The starting design was an antibody Fv directed against an SLH domain-containing protein from a Chloroflexota bacterium.

Target: MSRSVALGAILPPLTGTIFSPYAGITRVDMAYYMARAYAVATGSEAAISSGPPEGWEDISLLTQQQQDDVNRICGLGVTNGATSTTFSPYLDVSKEHMSLFLARLMRSTGN

Starting Fv: VH: QVQLVQSGAEVKKPGSSVKVSCKASGYTFTILIVHWVRQAPGQGLEWIGYIDRSEGKIEYNQKFKDKATITADESTNTAYMELSSLRSEDTAVYYCARIGIKSSYWGQGTLVTVSS VL: DIQMTQSPSTLSASVGDRVTITCSASSSEIYPHWYQQKPGKAPKLLIYTTSRLASGVPARFSGSGSGTEFTLTISSLQPDDFATYYCHQISENSVTFGQGTKVEVK

Co-folded model of the target and the binder:
């Protein structure tokens, strides 16, 4: 079974319009779901990247798990942050951006 | 280099108010989250509250909810804290700070003295 | 609110001593930061996220701990290290400093 099929099975709520309770998923919520999906698909958690030299400006009030998940998905190349120093954790992720992030996540899990 | 520059020392009478400003210098730096912290003479650090412009949220220490009002002006990259109904117990150095994950930047402090 | 309780309140030490300061949190899943403050100056970040050294901080400083118990250690006290130290935590609804530990000349 390809990793793209496994990720699709794990993440259907994030990719479907049928799951309207996930409408307005924030970027930090996206980070949580993507990090979990990566761990299930690969059998291990993604590494926590160091992020920007002074850290992301706008995630210090998040829980440590949320901060770690932001850095995990950034390290995987799922997203590059909103700017070179900000993540924008509370912005909603569009359906189009969700599809892009999922495609990048799938590439990060496999060959 | 990032610097936080606060307004100067104030001497106030009981019952009055004071507004302390905190401006970031550095043409590429925008303050998103600003904390206010006070330190009474000979005492420890006491958190007053923060403004988080990325979420549009202001949070206060319950002790200061009726004392302090925190605001910000995006166009000038300046945060403000107003203290109302000043009493002698409000005499302290008041700091603004950008408290990040790997780094923090603190203003130089503003001494507010409340005396008759 | 999450309380951070430091011990001791004051510590007398000599240059070369190993200094240990403790911080107890009222809740678990806390990753405290440590600040140094000298008289008349704003606090300076020493340790972030329990154990990581901030940029430019000498290696004689270290942080450790888990759960609710945390320590700041200065392996060999230097003259520049006489100061007050605070543990500190941030969360969305609670930002707390410990009461401080003054490290002074013996």
């Amino acid at each position: 079974m390809s990793r793209s099929v496994a990720l699709g099975a794990i993440l259907p709520p994030l990719t479907g319009t049928i799951f309207s309770p996930y409408a307005g998923i924030t970027r930090v919520d996206m980070a949580y779901y993507m990090a979990r999906a990566y761990a299930v698909a690969t059998g291990s958690e993604a590494a926590i990247s160091s992020g920007p030299p002074e850290g992301w400006e706008d995630i210090s009030l998040l829980t440590q798990q949320q901060q770690d998940d932001v850095n995990r998905i950034c390290g995987l190349g799922v997203t590059n942050g909103a700017t070179s120093t900000t993540f924008s954790p509370y912005l909603d992720v569009s359906k189009e951006h969700m599809s892009l992030f999922l495609a990048r996540l799938m590439r990060s899990t496999g060959n | 280099q990032v610097q936080l520059v606060q307004s100067g020392a104030e001497v106030k009478k009981p019952g009055s108010s004071v507004k302390v400003s905190c401006k970031a210098s550095g043409y590429t730096f925008t303050i998103l989250i600003v904390h206010w912290v006070r330190q009474a003479p000979g005492q420890g650090l006491e958190w007053i509250g923060y403004i988080d412009r990325s979420e549009g949220k202001i949070e206060y220490n319950q002790k200061f909810k009726d004392k302090a009002t925190i605001t910000a002006d995006e166009s000038t990259n300046t945060a403000y804290m107003e203290l109302s109904s000043l009493r002698s117990e409000d005499t302290a150095v008041y700091y603004c700070a950008r408290i990040g994950i790997k780094s923090s930047y603190w203003g130089q402090g503003t001494l507010v003295t409340v005396s008759s | 609110d999450i309380q951070m309780t430091q011990s001791p309140s004051t510590l007398s030490a000599s240059v070369g001593d190993r200094v240990t300061i403790t911080c107890s949190a009222s809740s678990s899943e806390i990753y405290p930061h440590w600040y140094q403050q000298k008289p008349g100056k704003a606090p300076k970040l020493l340790i972030y996220t329990t154990s990581r050294l901030a940029s430019g901080v000498p290696a004689r400083f270290s942080g450790s701990g888990s759960g609710t118990e945390f320590t700041l250690t200065i392996s060999s006290l230097q003259p520049d290290d006489f100061a007050t130290y605070y543990c500190h935590q941030i969360s969305e609804n609670s930002v707390t400093f410990g009461q401080g530990t003054k490290v002074e000349v013996k």

Every structure and binding effect described here came from computational prediction, and none was measured. Numbering runs sequentially along each chain, without an antibody numbering scheme. Binder residues are marked VH or VL, and all others belong to the target.

The Fv sat mainly on the target loop running from S50 to L61. In CDR-H3, VH R98 formed a salt bridge with E57, VH I101 lay against I59 and S60, and VH K102 reached the backbone of S50. VH I33, VH Y50, VH D52 and VL I90 surrounded L61. Further out, VH E55 met Y90 and VL Y31 met Q64.

## Candidate 1

With VH I99F, VL I90T and VL S91G applied, predicted binding fell sharply. The backbone of VH I99 had hydrogen-bonded to S60, while VL I90 rested on L61 and VL S91 grazed it. The candidate could not be placed reliably, and no single substitution could be blamed.

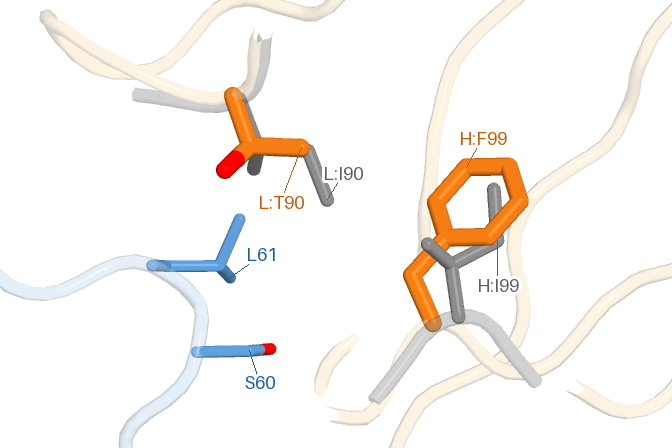
VL I90T and VH I99F overlaid on the earlier pose near S60 and L61, with old side chains gray, new ones orange and target residues blue. Here and below, any dashes link polar atoms that lie close in one sampled model; a bond that most other predictions lack is treated as absent in the text.

## Candidate 2

The predicted effect of VH I33K on binding was detrimental. The isoleucine had packed against D58 and L61, and lysine gave no dependable pose. Although acidic D58 was nearby, a flexible, charged side chain probably made a poor partner for the greasy L61.

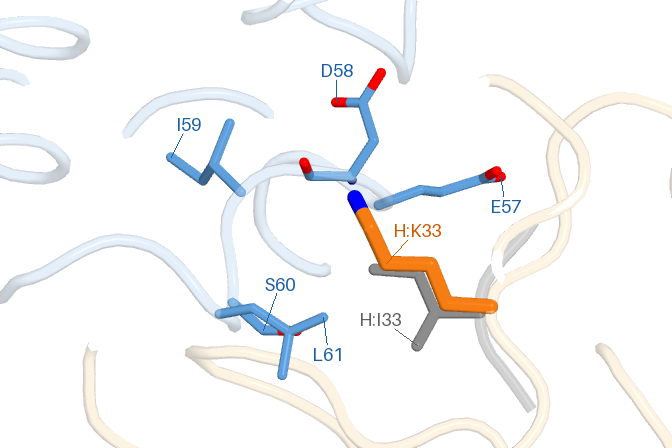
VH I33K overlaid on the earlier pose, beside target D58 and L61.

## Candidate 3

For VL E92I, computed binding was much lower. The glutamate's backbone had hydrogen-bonded to that of L61, and the new complex was uncertain. Isoleucine keeps the same backbone groups, so the contact alone did not explain this, though branching near the main chain may have disturbed the loop.

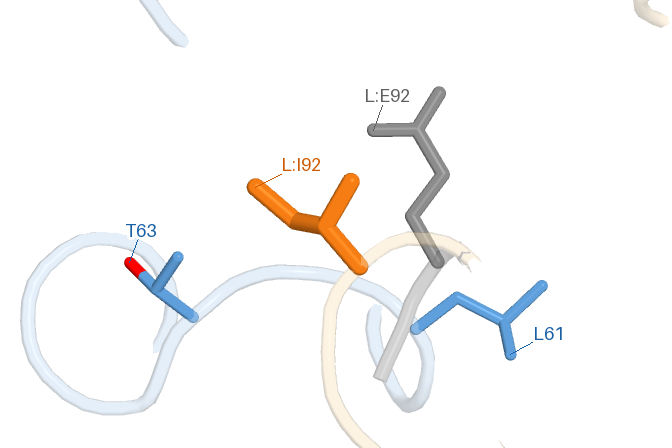
VL E92I overlaid on the earlier pose, near target L61 and T63.

## Candidate 4

The prediction for VH R98S was severely impaired binding. Arginine had both lain against E57 and paired with its charge. Serine is too short and lacks the charge to do the same, which likely explains why no convincing pose emerged.

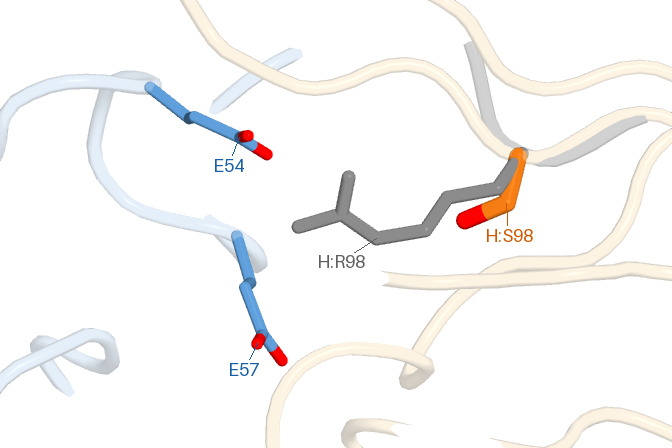
VH R98S overlaid on the earlier pose, with target E54 and E57.

## Candidate 5

VH E55G, compared with the best design so far, was predicted to enhance affinity. Glutamate had pressed against Y90, whereas glycine only brushed it. Less crowding, or greater backbone freedom in CDR-H2, may have outweighed the lost contact. The substitution was carried forward.

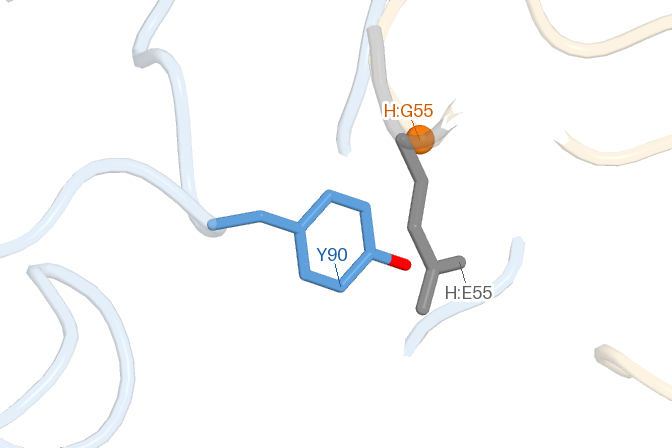
VH E55G beside target Y90.

## Candidate 6

VH K102N with VL I30Y was expected to weaken the complex. Lysine had hydrogen-bonded to the backbone of S50 and P52, while the shorter asparagine bonded to that of P53 and G55 instead. The tyrosine added packing on L62 and T63, and neighboring VL residues gained hydrogen bonds. These additions may not have repaid the loss of lysine's reach and charge.

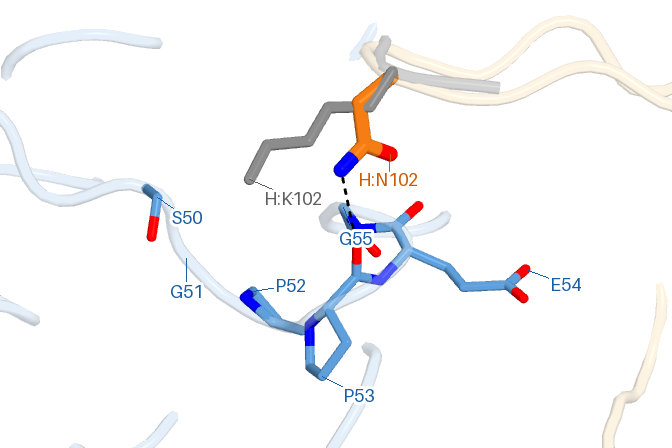
VH K102N along the target loop from S50 to G55.

## Candidate 7

With VH I99R and VH S103R applied, binding was presumably maintained. VH R103 turned a faint contact with E54 into a salt bridge, while VH R99 only skimmed E57 and S60. The cost of pulling charged groups out of water may have offset the new pairing. Neither substitution was kept.

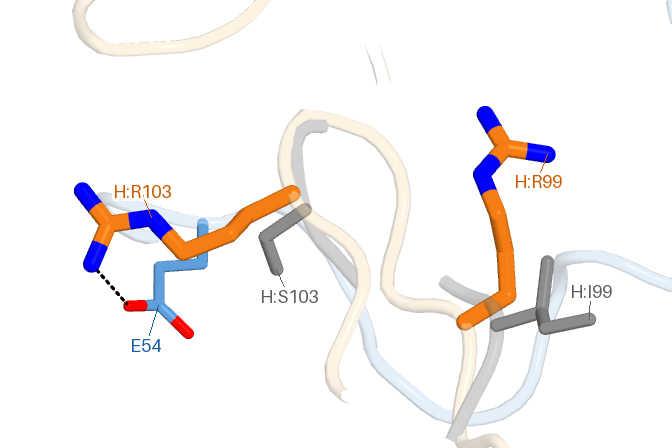
VH I99R and VH S103R, shown with target E54.

## Candidate 8

The modelled effect of VH R98Q with VL Y31R was strongly detrimental, leaving no trustworthy pose. The pair removed the charge facing E57 and the aromatic ring against Q64. Given candidate 4, losing the salt bridge was a plausible cause, although the VL change may have contributed.

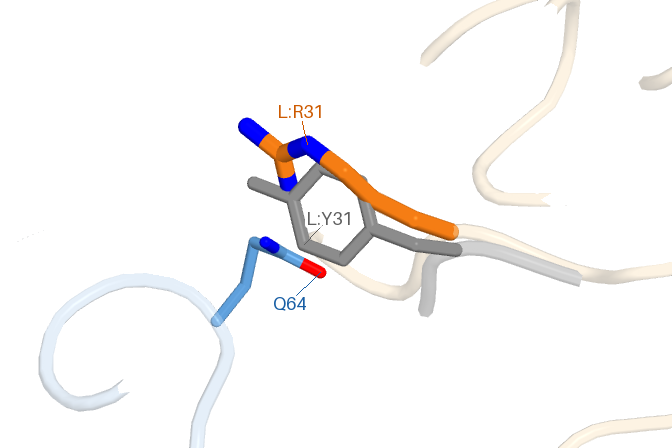
VL Y31R overlaid on the earlier pose, next to target Q64.

## Candidate 9

For VL I90M, predicted binding was lower. Methionine retained the contact with L61 and extended to S60, and VL E92 gained a hydrogen bond to Y90. The contacts did not account for the decline, but isoleucine's compact, less flexible hydrophobic shape may have fitted better.

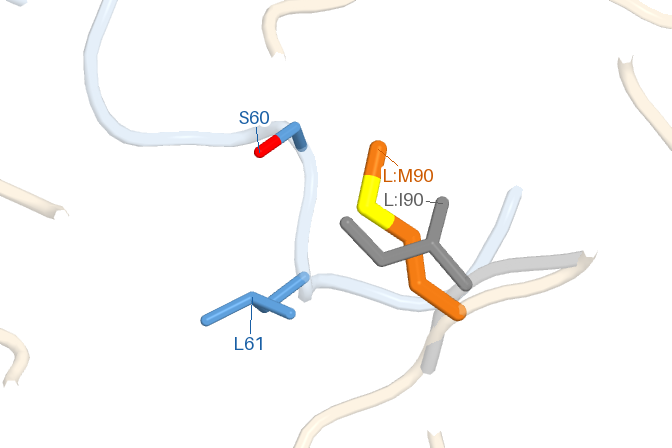
VL I90M against target S60 and L61.

## Candidate 10

Modelling VH T28L with VH K102R indicated greatly impaired binding, with no settled pose. VH T28 had made no consistent target contact, whereas VH K102 had bonded to the loop backbone and lain along E54 and G55. This pairing alone could not separate their effects.

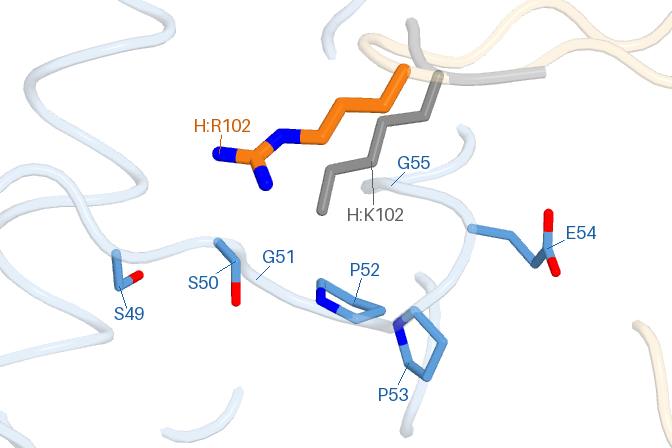
VH K102R beside the target stretch from S49 to G55.

## Candidate 11

VH K102R alone was predicted to reduce affinity relative to the best design so far. Arginine kept the bonds to the S50 and P52 backbone and added P53, but no longer packed on G55. Positive charge was apparently insufficient, and slender lysine may have suited this loop better. The milder decline suggested that VH T28L had added to candidate 10's loss.

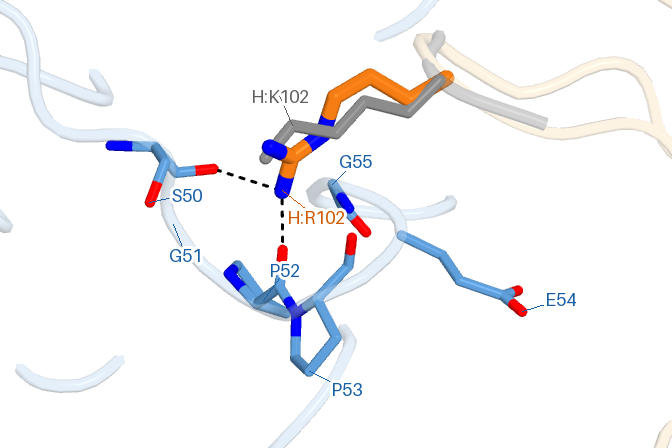
VH K102R with target S50, P52, P53, E54 and G55.

## Candidate 12

VH G55V was expected to weaken the complex. Valine restored packing against Y90, but VH D52 lost its contact with L61. Adding a side chain here may have nudged CDR-H2 away from a more useful interaction.

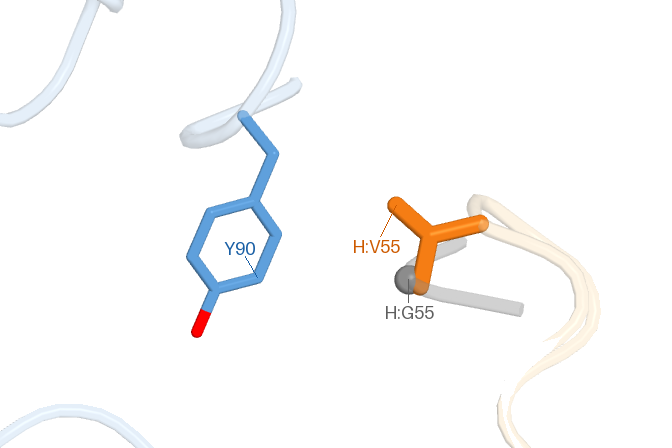
VH G55V next to target Y90.

## Candidate 13

With VH G55L applied, modelled binding dropped steeply, and the Fv had no reliable placement. Glycine, with its slight touch on Y90, had now outperformed glutamate, valine and leucine. That pattern suggested limited room, or a backbone shape that glycine adopts most easily.

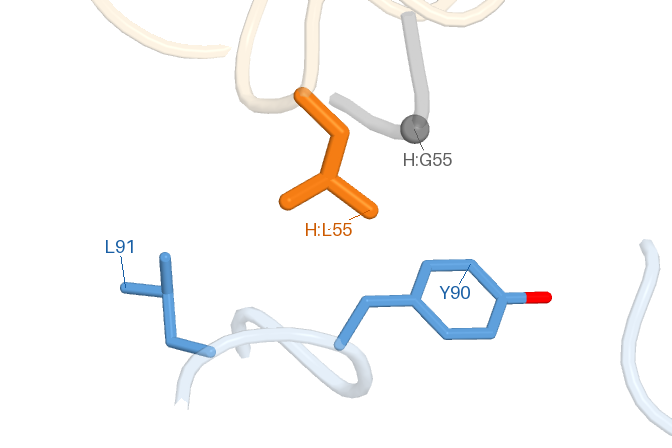
VH G55L overlaid on the earlier pose, near target Y90 and L91.

## Candidate 14

The predicted effect of VH H35L, VH I101T and VL E29D together was favorable. Isoleucine at VH 101 had simply packed on I59 and S60. Threonine stayed against I59, bonded to the W56 backbone through both its hydroxyl and its main chain, and added a main-chain bond to S60. VH G100 also bonded to S60, though VH Y105 let go of E54.

The other substituted positions made no steady contact before or after. Threonine was therefore the likeliest contributor, but it was not tested alone. All three substitutions were carried forward.

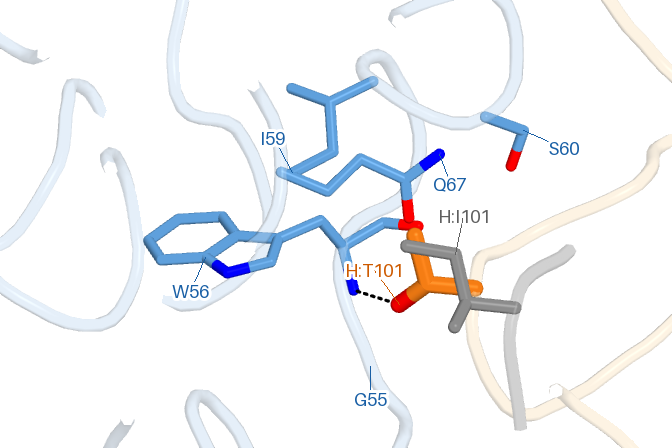
VH I101T among target G55, W56, I59, S60 and Q67.

## Candidate 15

For VH D52E, VH G100S and VH T101D, computed binding was far lower. VH E52 still met L61, and VH S100 gained contacts with E54 and G55. VH D101 kept the W56 bonds, but both VH 100 and VH 101 lost their bonds to S60. That loss, or extra negative charge against an acidic loop, may have been responsible.

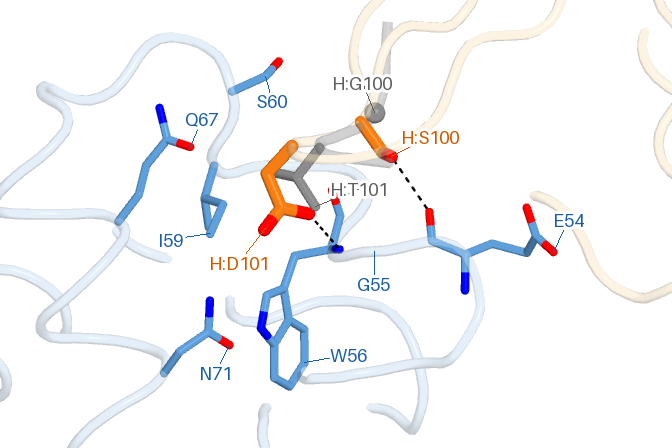
VH T101D and VH G100S with target E54, G55, W56, I59 and S60.

## Candidate 16

The prediction for VH Y50L with VH T101Y was heavily impaired binding. Leucine replaced the aromatic ring against L61. The new tyrosine spread over G55, I59 and Q67, but gave up threonine's side-chain bond to W56 and the bond to S60. Broader packing seemed a poor exchange, though either substitution could have hurt.

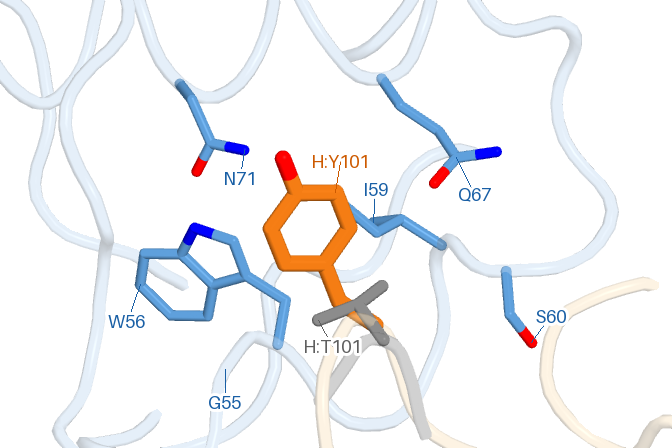
VH T101Y with target G55, W56, I59, S60 and Q67.

## Candidate 17

VH G100S with VH Y105W was predicted to enhance affinity over the best design so far, and both were carried forward. Serine bonded to the E54 backbone and packed on G55, this time retaining the main-chain bond to S60. Tryptophan rested on E54, which tyrosine had scarcely reached, and VH I99 traded its S60 bond for packing. Credit could not be divided, but serine now seemed an unlikely sole cause of candidate 15's decline.

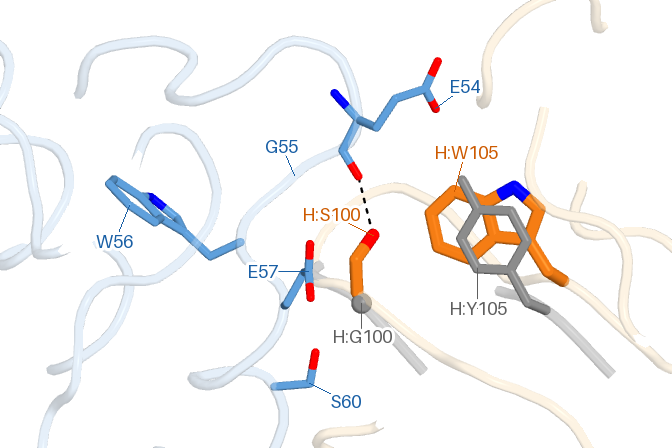
VH G100S and VH Y105W along target E54, G55 and S60.

## Candidate 18

VL I30Y was expected to leave the complex about as strong as before, and it was not retained. Unlike isoleucine, tyrosine engaged L62, T63 and Q64, and VL Y31 reached D68. However, VH L32 lost its packing on D58 and VH W105 its packing on E54, so the changes may have cancelled. This also pointed toward VH K102N as the liability in candidate 6, albeit in a different background.

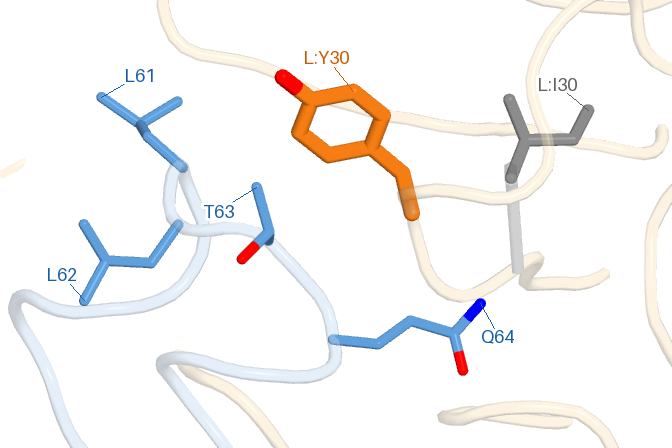
VL I30Y beside target L61, L62, T63 and Q64.

## The resulting design and what the target favored

Candidate 17 was the best overall, with a confidently modelled interface and predicted binding far better than the start. It carried VH H35L, VH E55G, VH G100S, VH I101T, VH Y105W and VL E29D.

Final Fv: VH: QVQLVQSGAEVKKPGSSVKVSCKASGYTFTILIVLWVRQAPGQGLEWIGYIDRSGGKIEYNQKFKDKATITADESTNTAYMELSSLRSEDTAVYYCARISTKSSWWGQGTLVTVSS VL: DIQMTQSPSTLSASVGDRVTITCSASSSDIYPHWYQQKPGKAPKLLIYTTSRLASGVPARFSGSGSGTEFTLTISSLQPDDFATYYCHQISENSVTFGQGTKVEVK

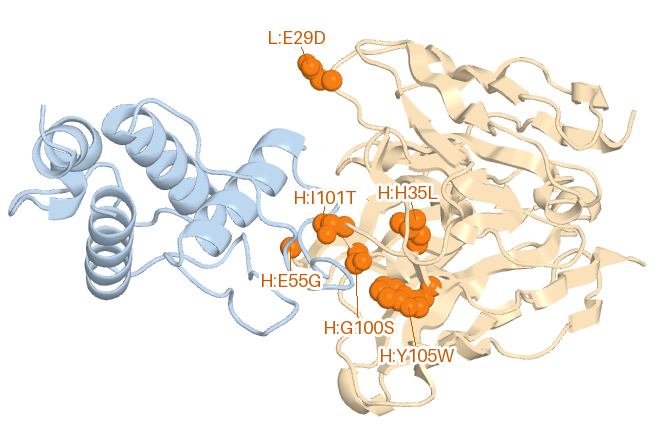
The final complex, with the target pale blue, the binder pale orange and side chains that differ from the start as orange spheres.

The predictions favored a CDR-H3 that matched both the charge and the exposed backbone of the target loop. That meant arginine at VH 98 for E57, and lysine at VH 102 for the backbone of S50 and P52. The best combinations placed small hydroxyl side chains at VH 100 and VH 101, bonding along E54, W56 and S60, with tryptophan at VH 105 against E54. Around L61, they retained hydrophobic VH I33 and VL I90, aromatic VH Y50 and the backbone contact's original glutamate at VL 92. Opposite Y90, glycine was preferred at VH 55.

The predictions argued against removing the E57 salt bridge, putting lysine at VH 33, replacing VH K102 or adding bulk at VH 55. Combinations with an acidic or aromatic residue at VH 101 also fared poorly. Extra contacts alone were an unreliable guide, especially when they displaced existing ones on the central loop.